A nanobody against the cysteine protease Prp

How does a protein hold on to a surface that is both oily and negatively charged? Hydrophobic side chains gain from being covered, while carboxylates resist losing their water unless they get a polar partner in return. That is the problem posed by this site on Prp, a ribosomal processing cysteine protease from Eubacteriales, and our binder is a nanobody. All the structures and binding effects that follow are predicted by computation, and none has been measured.

The target sequence is: MTTITYTEHDLVIDGHSGNPIVCTGISAISQMVANFVEERGWADVIVSDGHLEIRNVPDEHCGNALFQAMVIAFEDIAVQYPDCVKIVIE

The starting nanobody is: QVQLQESGGGLVQTGGSLRLSCKASGRNSYLYARAWSRQAPGKQREFVASISVGGDYTYYSGSVKGRFTVSRDNAKETVYLQMNDLKPEDSAVYYCAAGRYISPGGEDIEVDYWGRGTQVTVSS

Co-folded model of the target and the binder:
Amino acid sequence: MTTITYTEHDLVIDGHSGNPIVCTGISAISQMVANFVEERGWADVIVSDGHLEIRNVPDEHCGNALFQAMVIAFEDIAVQYPDCVKIVIE
Amino acid sequence: QVQLQESGGGLVQTGGSLRLSCKASGRNSYLYARAWSRQAPGKQREFVASISVGGDYTYYSGSVKGRFTVSRDNAKETVYLQMNDLKPEDSAVYYCAAGRYISPGGEDIEVDYWGRGTQVTVSS
């Protein structure tokens, strides 16, 4: 089970889904977003095995087109693979 | 906090149409699925329609299916309910909601935030 947790200024992706297709899809989306925000200095990125954090997103970038596209893509994966992915909003 | 503001309610004749709008504001409002519920006097609040975060997954109660259409415009953080072929039984306060789907398949929503409601009255 991969858990994608949204908090006020942060995104945390933790755990393995148990499905290689799902893991690849989540990794592709999350790494694209992480690289994008880190290059621009929008957020802090922490990566380890089975774990990704995007931290301290400023108010001016919260809910922008990049993050909206990311959230929609994760929704589509979670709908298709509900036993593999859990979305949490804290 | 997410805040929800409904608009577009009013008085309409049987067979008529109305379009309700619900604008969301607040940090992280874009993360939530959206829904419409309604409550007539003396009745419990009932589910009307819901729409996923991306807008691709919509669900309707049996009483409104084929007559009502839910849609959303994420750039405006606004969800709409197009109500056609209105009947006196559709008279109620309509509430916008933001929440999360409870189960796979997306029909049941755990509501996190409610709007204040807008009155819809359908006359003979």

Residues are numbered sequentially along each chain, without an antibody numbering scheme. At the start, the binder's CDR1 sets R27 and N28 against the target's loop around E8, Y30 against the helix bearing F67, Q68 and V71, and L31 and Y32 against strand residue I89. CDR2 hydrogen bonds to target E75 and D76, and CDR3 reaches target I89 and P82. Each variant is built on the best design so far, which we call the baseline, and is compared with it. Changes always refer to the binder.

We begin with R27Q/G54D, which is far less likely to bind, by the model. No reliable bound arrangement emerges. In the baseline, R27 makes a salt bridge with target D59, and the backbone of G54 hydrogen bonds to target E75. Removing a positive charge and adding a negative one could each hurt on so acidic a surface, and we cannot separate the two.

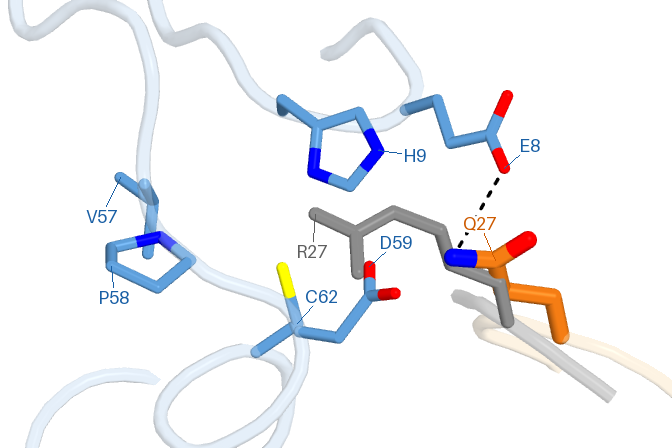
R27Q beside target E8, H9, D59 and C62, with the old side chain gray, the new one orange and target residues blue. Here and below, any dashes link polar atoms that lie close in one sampled model; the description keeps to bonds found in a majority of the models.

With L31A, the modelled interface deteriorates. Leucine lies against target Y6, V71 and I89, whereas alanine hardly reaches them, and binder R27 loses some contacts too. A lone methyl group seems too small to cover this hydrophobic patch.

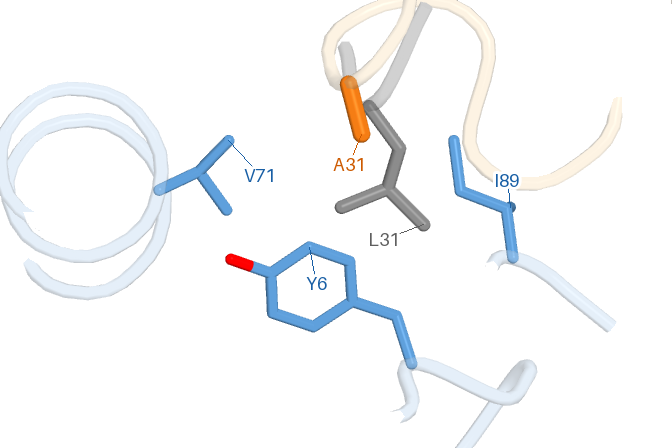
L31A with target Y6, V71 and I89.

Y30N/S52A ranks lower. Asparagine hydrogen bonds to the backbone of target G63 but gives up the ring's packing on F67 and V71, and binder L31 shifts off target V71 and I89. In CDR2, alanine cannot make serine's hydrogen bond to target E75. Either change could be responsible.

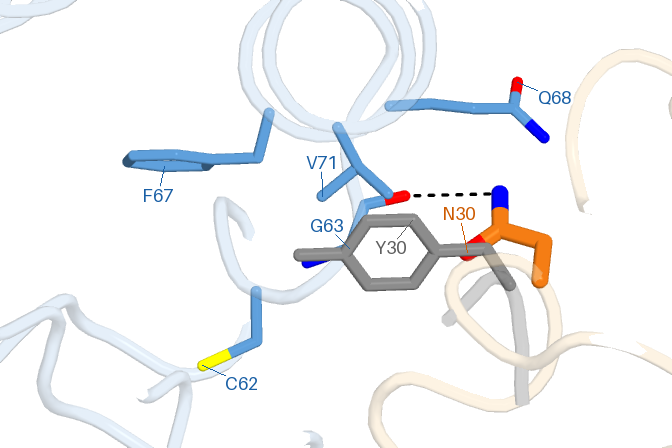
Y30N with target G63, F67, Q68 and V71.

N28G/P104M is less likely to bind, by the model. Glycine loses asparagine's hydrogen bonds to the backbone of target T7 and E8, while in CDR3 methionine rests on target Q80 in place of P82. Binder R27 gains a salt bridge to target E8 but lets go of H9. A looser hold on that loop is one possible cause.

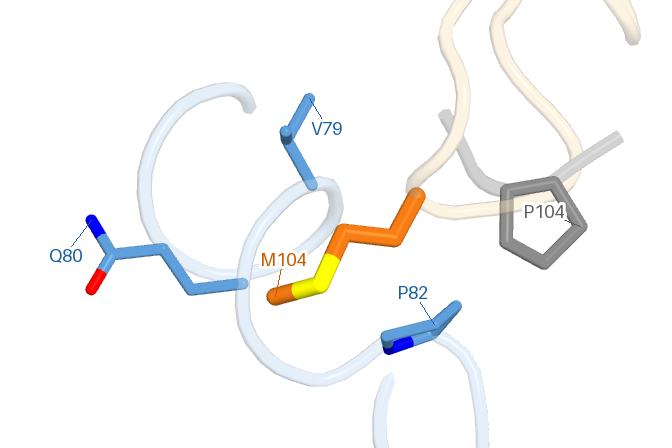
P104M with target V79, Q80 and P82.

Next is Y30F/G54Y, and it ranks far lower, with no dependable placement on the target. The first change removes only a hydroxyl from the ring lying on the target helix. The second puts a large ring where glycine brings the backbone up to target E75. Crowding there is a reasonable suspicion, though untested on its own.

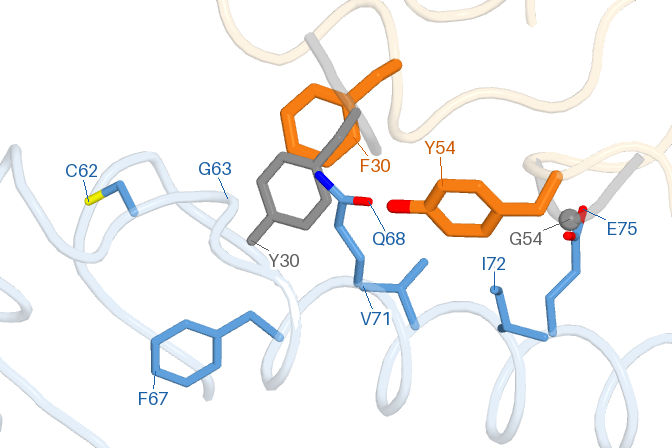
Y30F/G54Y with target F67, Q68, V71, I72 and E75.

Under Y32L the modelled interface deteriorates sharply, and the nanobody finds no convincing position. The tyrosine's only target partner is I89, which leucine ought to suit chemically, so the contacts do not explain a loss this large. Perhaps the flat ring also supports the shape of the binder's own loops.

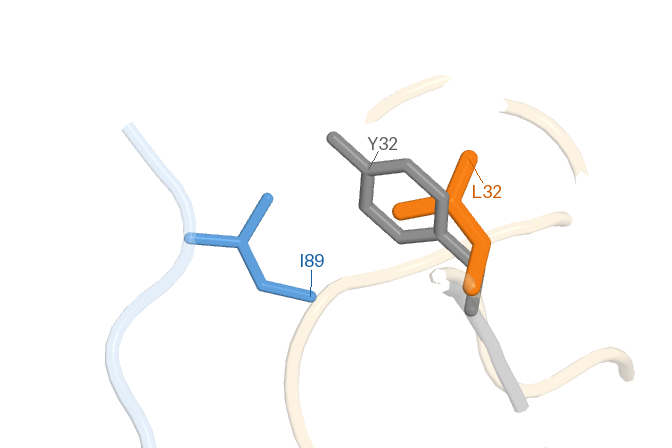
Y32L with target I89.

L31A/Y57L ranks lower. Alanine again falls short of target Y6, V71 and I89. In CDR2, leucine loses tyrosine's hydrogen bond to target D76 and only grazes V79. CDR3 picks up contacts with target I87 and V79, without rescuing the variant. Since L31A loses ground alone, we cannot say what Y57L costs.

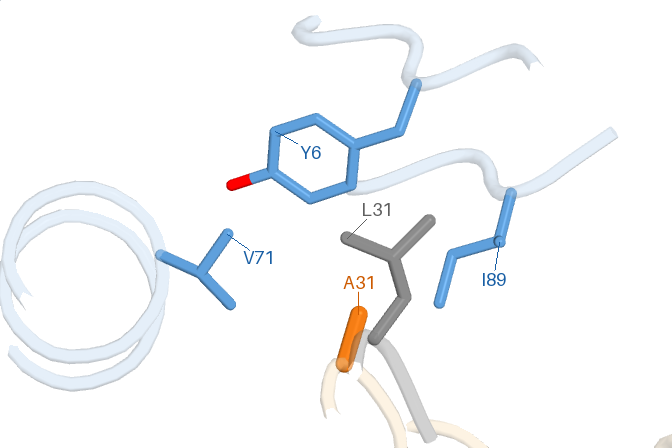
L31A, made here alongside Y57L, with target Y6, V71 and I89.

For N28P/P104V, the model makes binding less likely. Valine keeps the contact with target P82. Proline touches target E8 but has no hydrogen bond donor to offer the backbone of that loop, and neighbouring binder R27 loses its hydrogen bonds to target E8 and H9. The lost contacts point toward CDR1, without proving it.

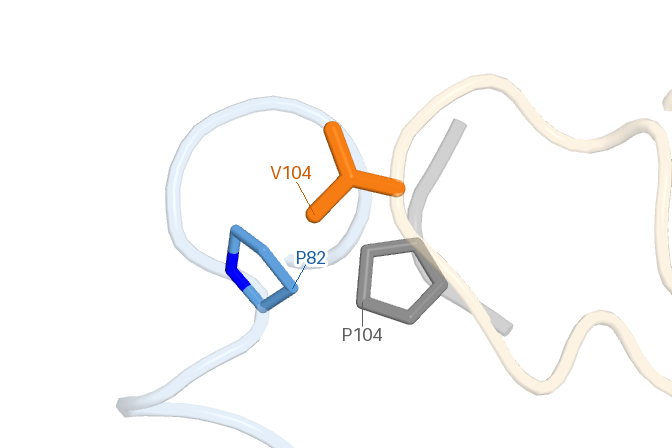
P104V with target P82.

L31P ranks far lower, and the model cannot settle on a complex. Proline cannot reach as leucine does toward target Y6, V71 and I89, and it also constrains the backbone. It probably distorts CDR1 as well as uncovering the patch.

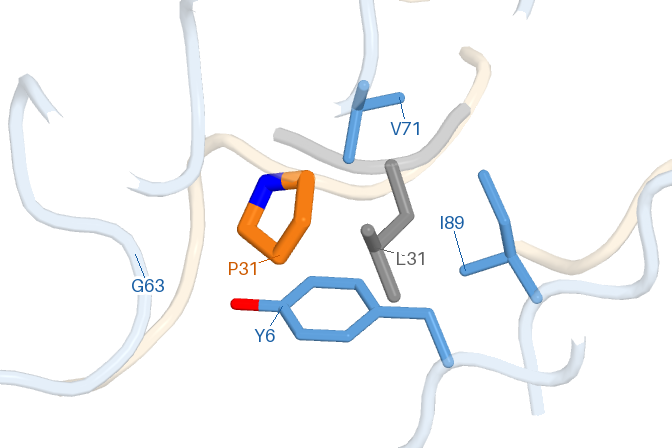
L31P with target Y6, V71 and I89.

The modelled interface deteriorates with S52Q. Serine hydrogen bonds to target E75, while the longer glutamine merely leans against it. Binder R27 and Y57 gain contacts elsewhere, to no net benefit. There may be little room for a long side chain so close to the helix.

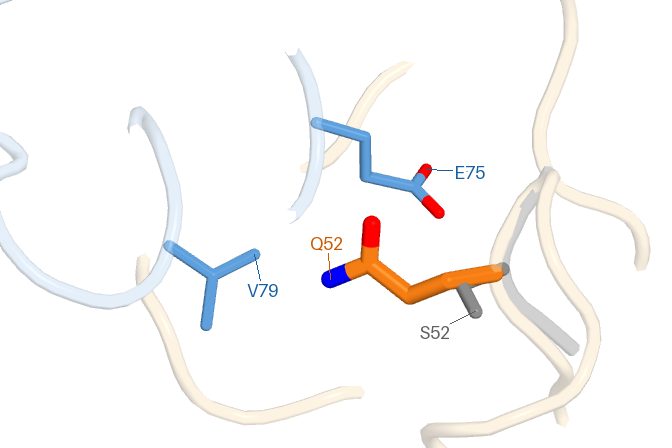
S52Q with target E75 and V79.

R27Q/Y30W ranks lower. Glutamine keeps only a contact with target E8, losing the salt bridge to D59 and the contacts with H9 and C62. Tryptophan covers target G63, Q68 and V71 but misses F67, and binder L31 comes off target I89. The lost charge and the larger ring are both candidates.

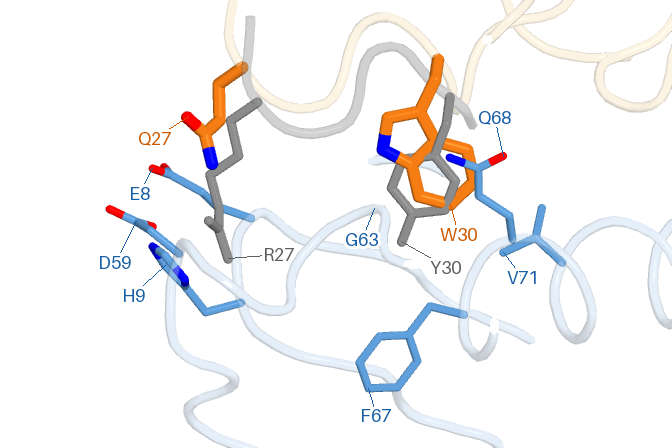
R27Q/Y30W with target E8, D59, F67, Q68 and V71.

S52D/R100Y is much less likely to bind, by the model, which yields no trustworthy complex. Aspartate places a negative charge where serine met target E75, and tyrosine replaces the arginine that lies on target I89. Both changes make the binder more negative, which plausibly works against it here.

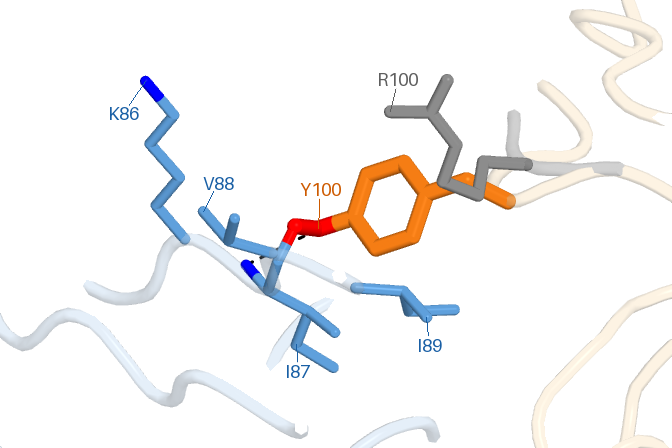
R100Y with target K86, I87, V88 and I89.

Now Y30G, which ranks about level with the baseline. The ring's packing on target G63, F67, Q68 and V71 disappears. In exchange, the glycine backbone hydrogen bonds to target Q68, and binder N28 and L31 make new contacts around target G63 and Q68. The loop apparently resettles and compensates, so a side chain with many neighbours can still be dispensable.

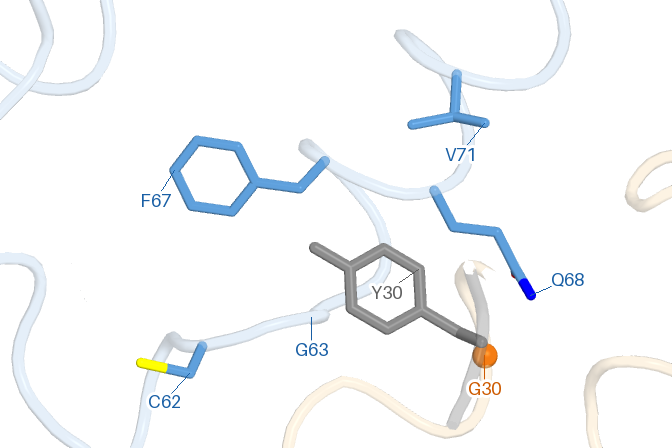
Y30G with target G63, F67, Q68 and V71.

With Y101L/P104G, the modelled interface improves, and this variant becomes the baseline. In CDR3, tyrosine had no lasting target contact and leucine only brushes target E75, while glycine gives up proline's contact with P82. Binder R27 gains a salt bridge to target E8 but loses other contacts. These exchanges do not clearly explain the gain. A more flexible CDR3 may let the other loops seat better, but neither change is tested alone.

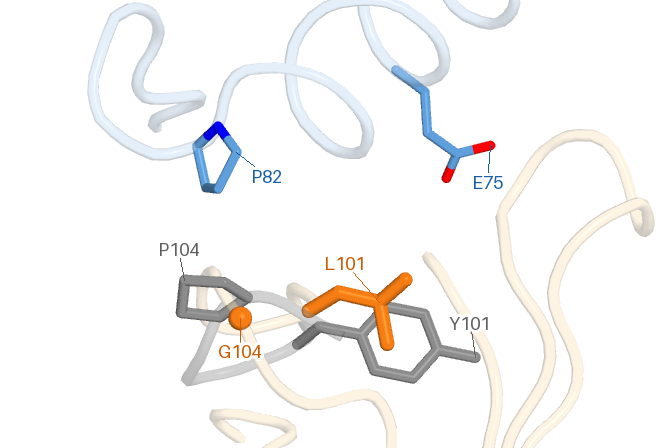
Y101L/P104G with target E75 and P82.

On that baseline, S29Q/S52G ranks higher, and both changes are carried forward. Position 29 makes no stable target contact before or after. S52 by now only skims target E75, and glycine does the same. The gains lie elsewhere, with binder R27 packing on target D59 and C62, and binder Y30 on target V71. The effect looks indirect, and we cannot assign it to either change.

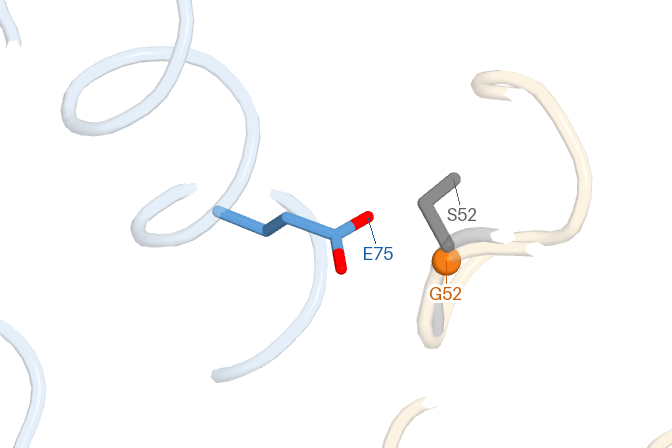
S52G with target E75.

L31R/R100Y ranks far lower. Arginine at 31 still touches target Y6 and hydrogen bonds to the backbone of T7, but it abandons V71 and I89. Tyrosine at 100 makes only glancing contact with target I87 and I89. Both changes thus uncover I89, and one brings a charge to a hydrophobic patch, which may account for the size of the loss.

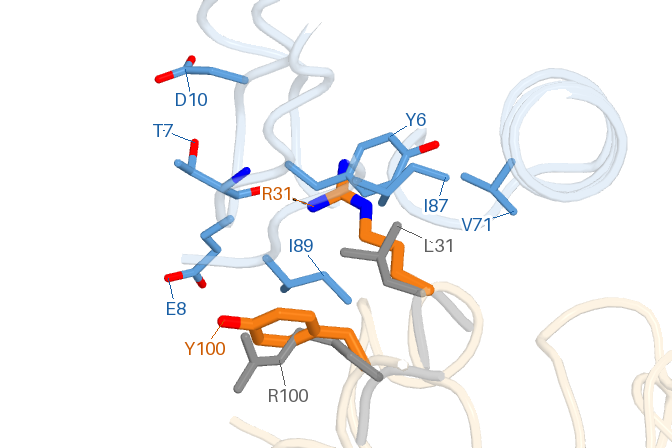
L31R/R100Y with target Y6, T7, V71, I87 and I89.

N28K is more likely to bind, by the model, and it joins the baseline. By this stage asparagine only packs on target E8. Lysine keeps that contact and adds a hydrogen bond to the backbone of target E90, although binder L31 slips off target V71. This change stands alone, so the credit is its own, probably for longer reach and a positive charge among acidic residues.

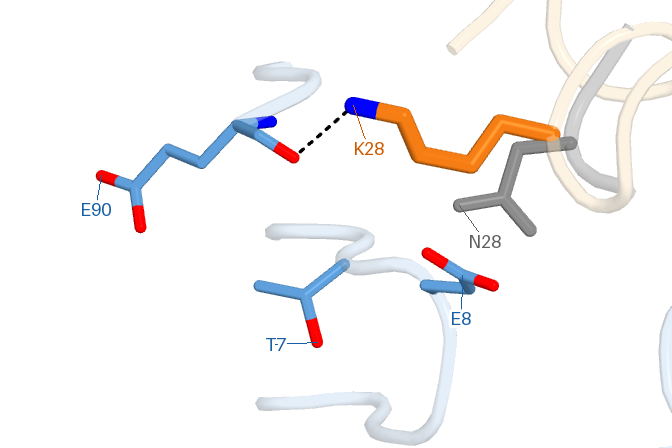
N28K with target T7, E8 and E90.

Y32F/L101F leaves the modelled interface essentially as good as before, and the baseline stays. Phenylalanine at 32 packs on target I89 just as tyrosine does, while at 101 it touches target E75 more lightly than leucine now does. Set beside Y32L, this suggests that position 32 needs the ring and can spare the hydroxyl.

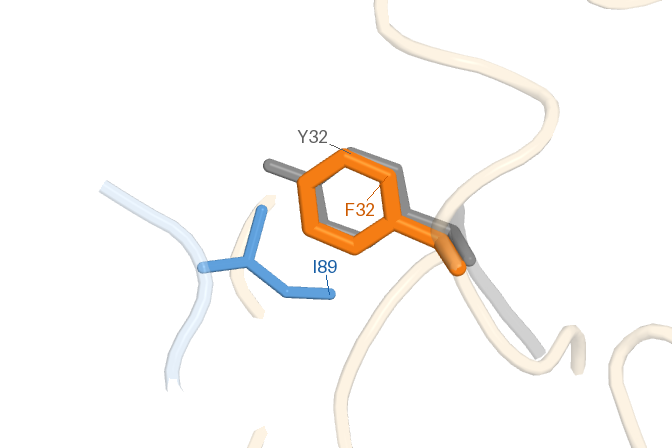
Y32F with target I89.

R27K ranks about the same as the baseline and is not adopted. Lysine keeps the salt bridges to target E8 and D59, while losing arginine's packing on D59 and C62. The charge appears to matter more than the group that carries it.

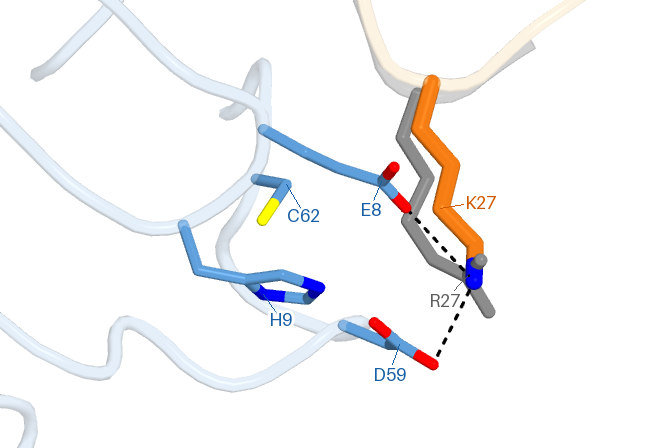
R27K with target E8, H9, D59 and C62.

The best design overall therefore carries N28K/S29Q/S52G/Y101L/P104G. It ranks far higher than the starting nanobody, and its interface is predicted with confidence.

Its sequence is: QVQLQESGGGLVQTGGSLRLSCKASGRKQYLYARAWSRQAPGKQREFVASIGVGGDYTYYSGSVKGRFTVSRDNAKETVYLQMNDLKPEDSAVYYCAAGRLISGGGEDIEVDYWGRGTQVTVSS

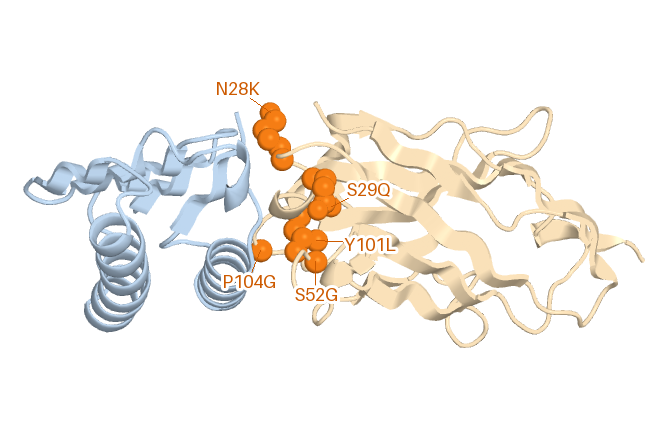
The whole final complex, with the target pale blue, the binder pale orange and the side chains that differ from the start as orange spheres.

So what does this target want? The predictions favor long, positively charged side chains at its acidic edge: arginine or lysine at binder position 27, facing target E8 and D59, and lysine at 28, reaching the backbone of target E90. Over the hydrophobic patch at target Y6 and I89, they favor leucine at 31 and an aromatic ring at 32. Arginine at 100 also lies on I89, and tyrosine fares badly there, though only ever in paired changes.

Along the target helix, binder V53 covers V71, I72 and E75, and binder Y57 packs on V79 and hydrogen bonds to D76. Both persist from the start, but neither is tested alone. Position 30 works with tyrosine or glycine. The best design has glycine at binder positions 52, 54 and 104 and leucine at 101, with the new residues there supported only in pairs.

The predictions argue against shortening leucine 31 or replacing it with proline, against losing the ring at 32, and against glutamine at 52. More tentatively, they advise against removing the charge at 27, putting arginine at 31, or bringing bulk or negative charge into CDR2 beside target E75.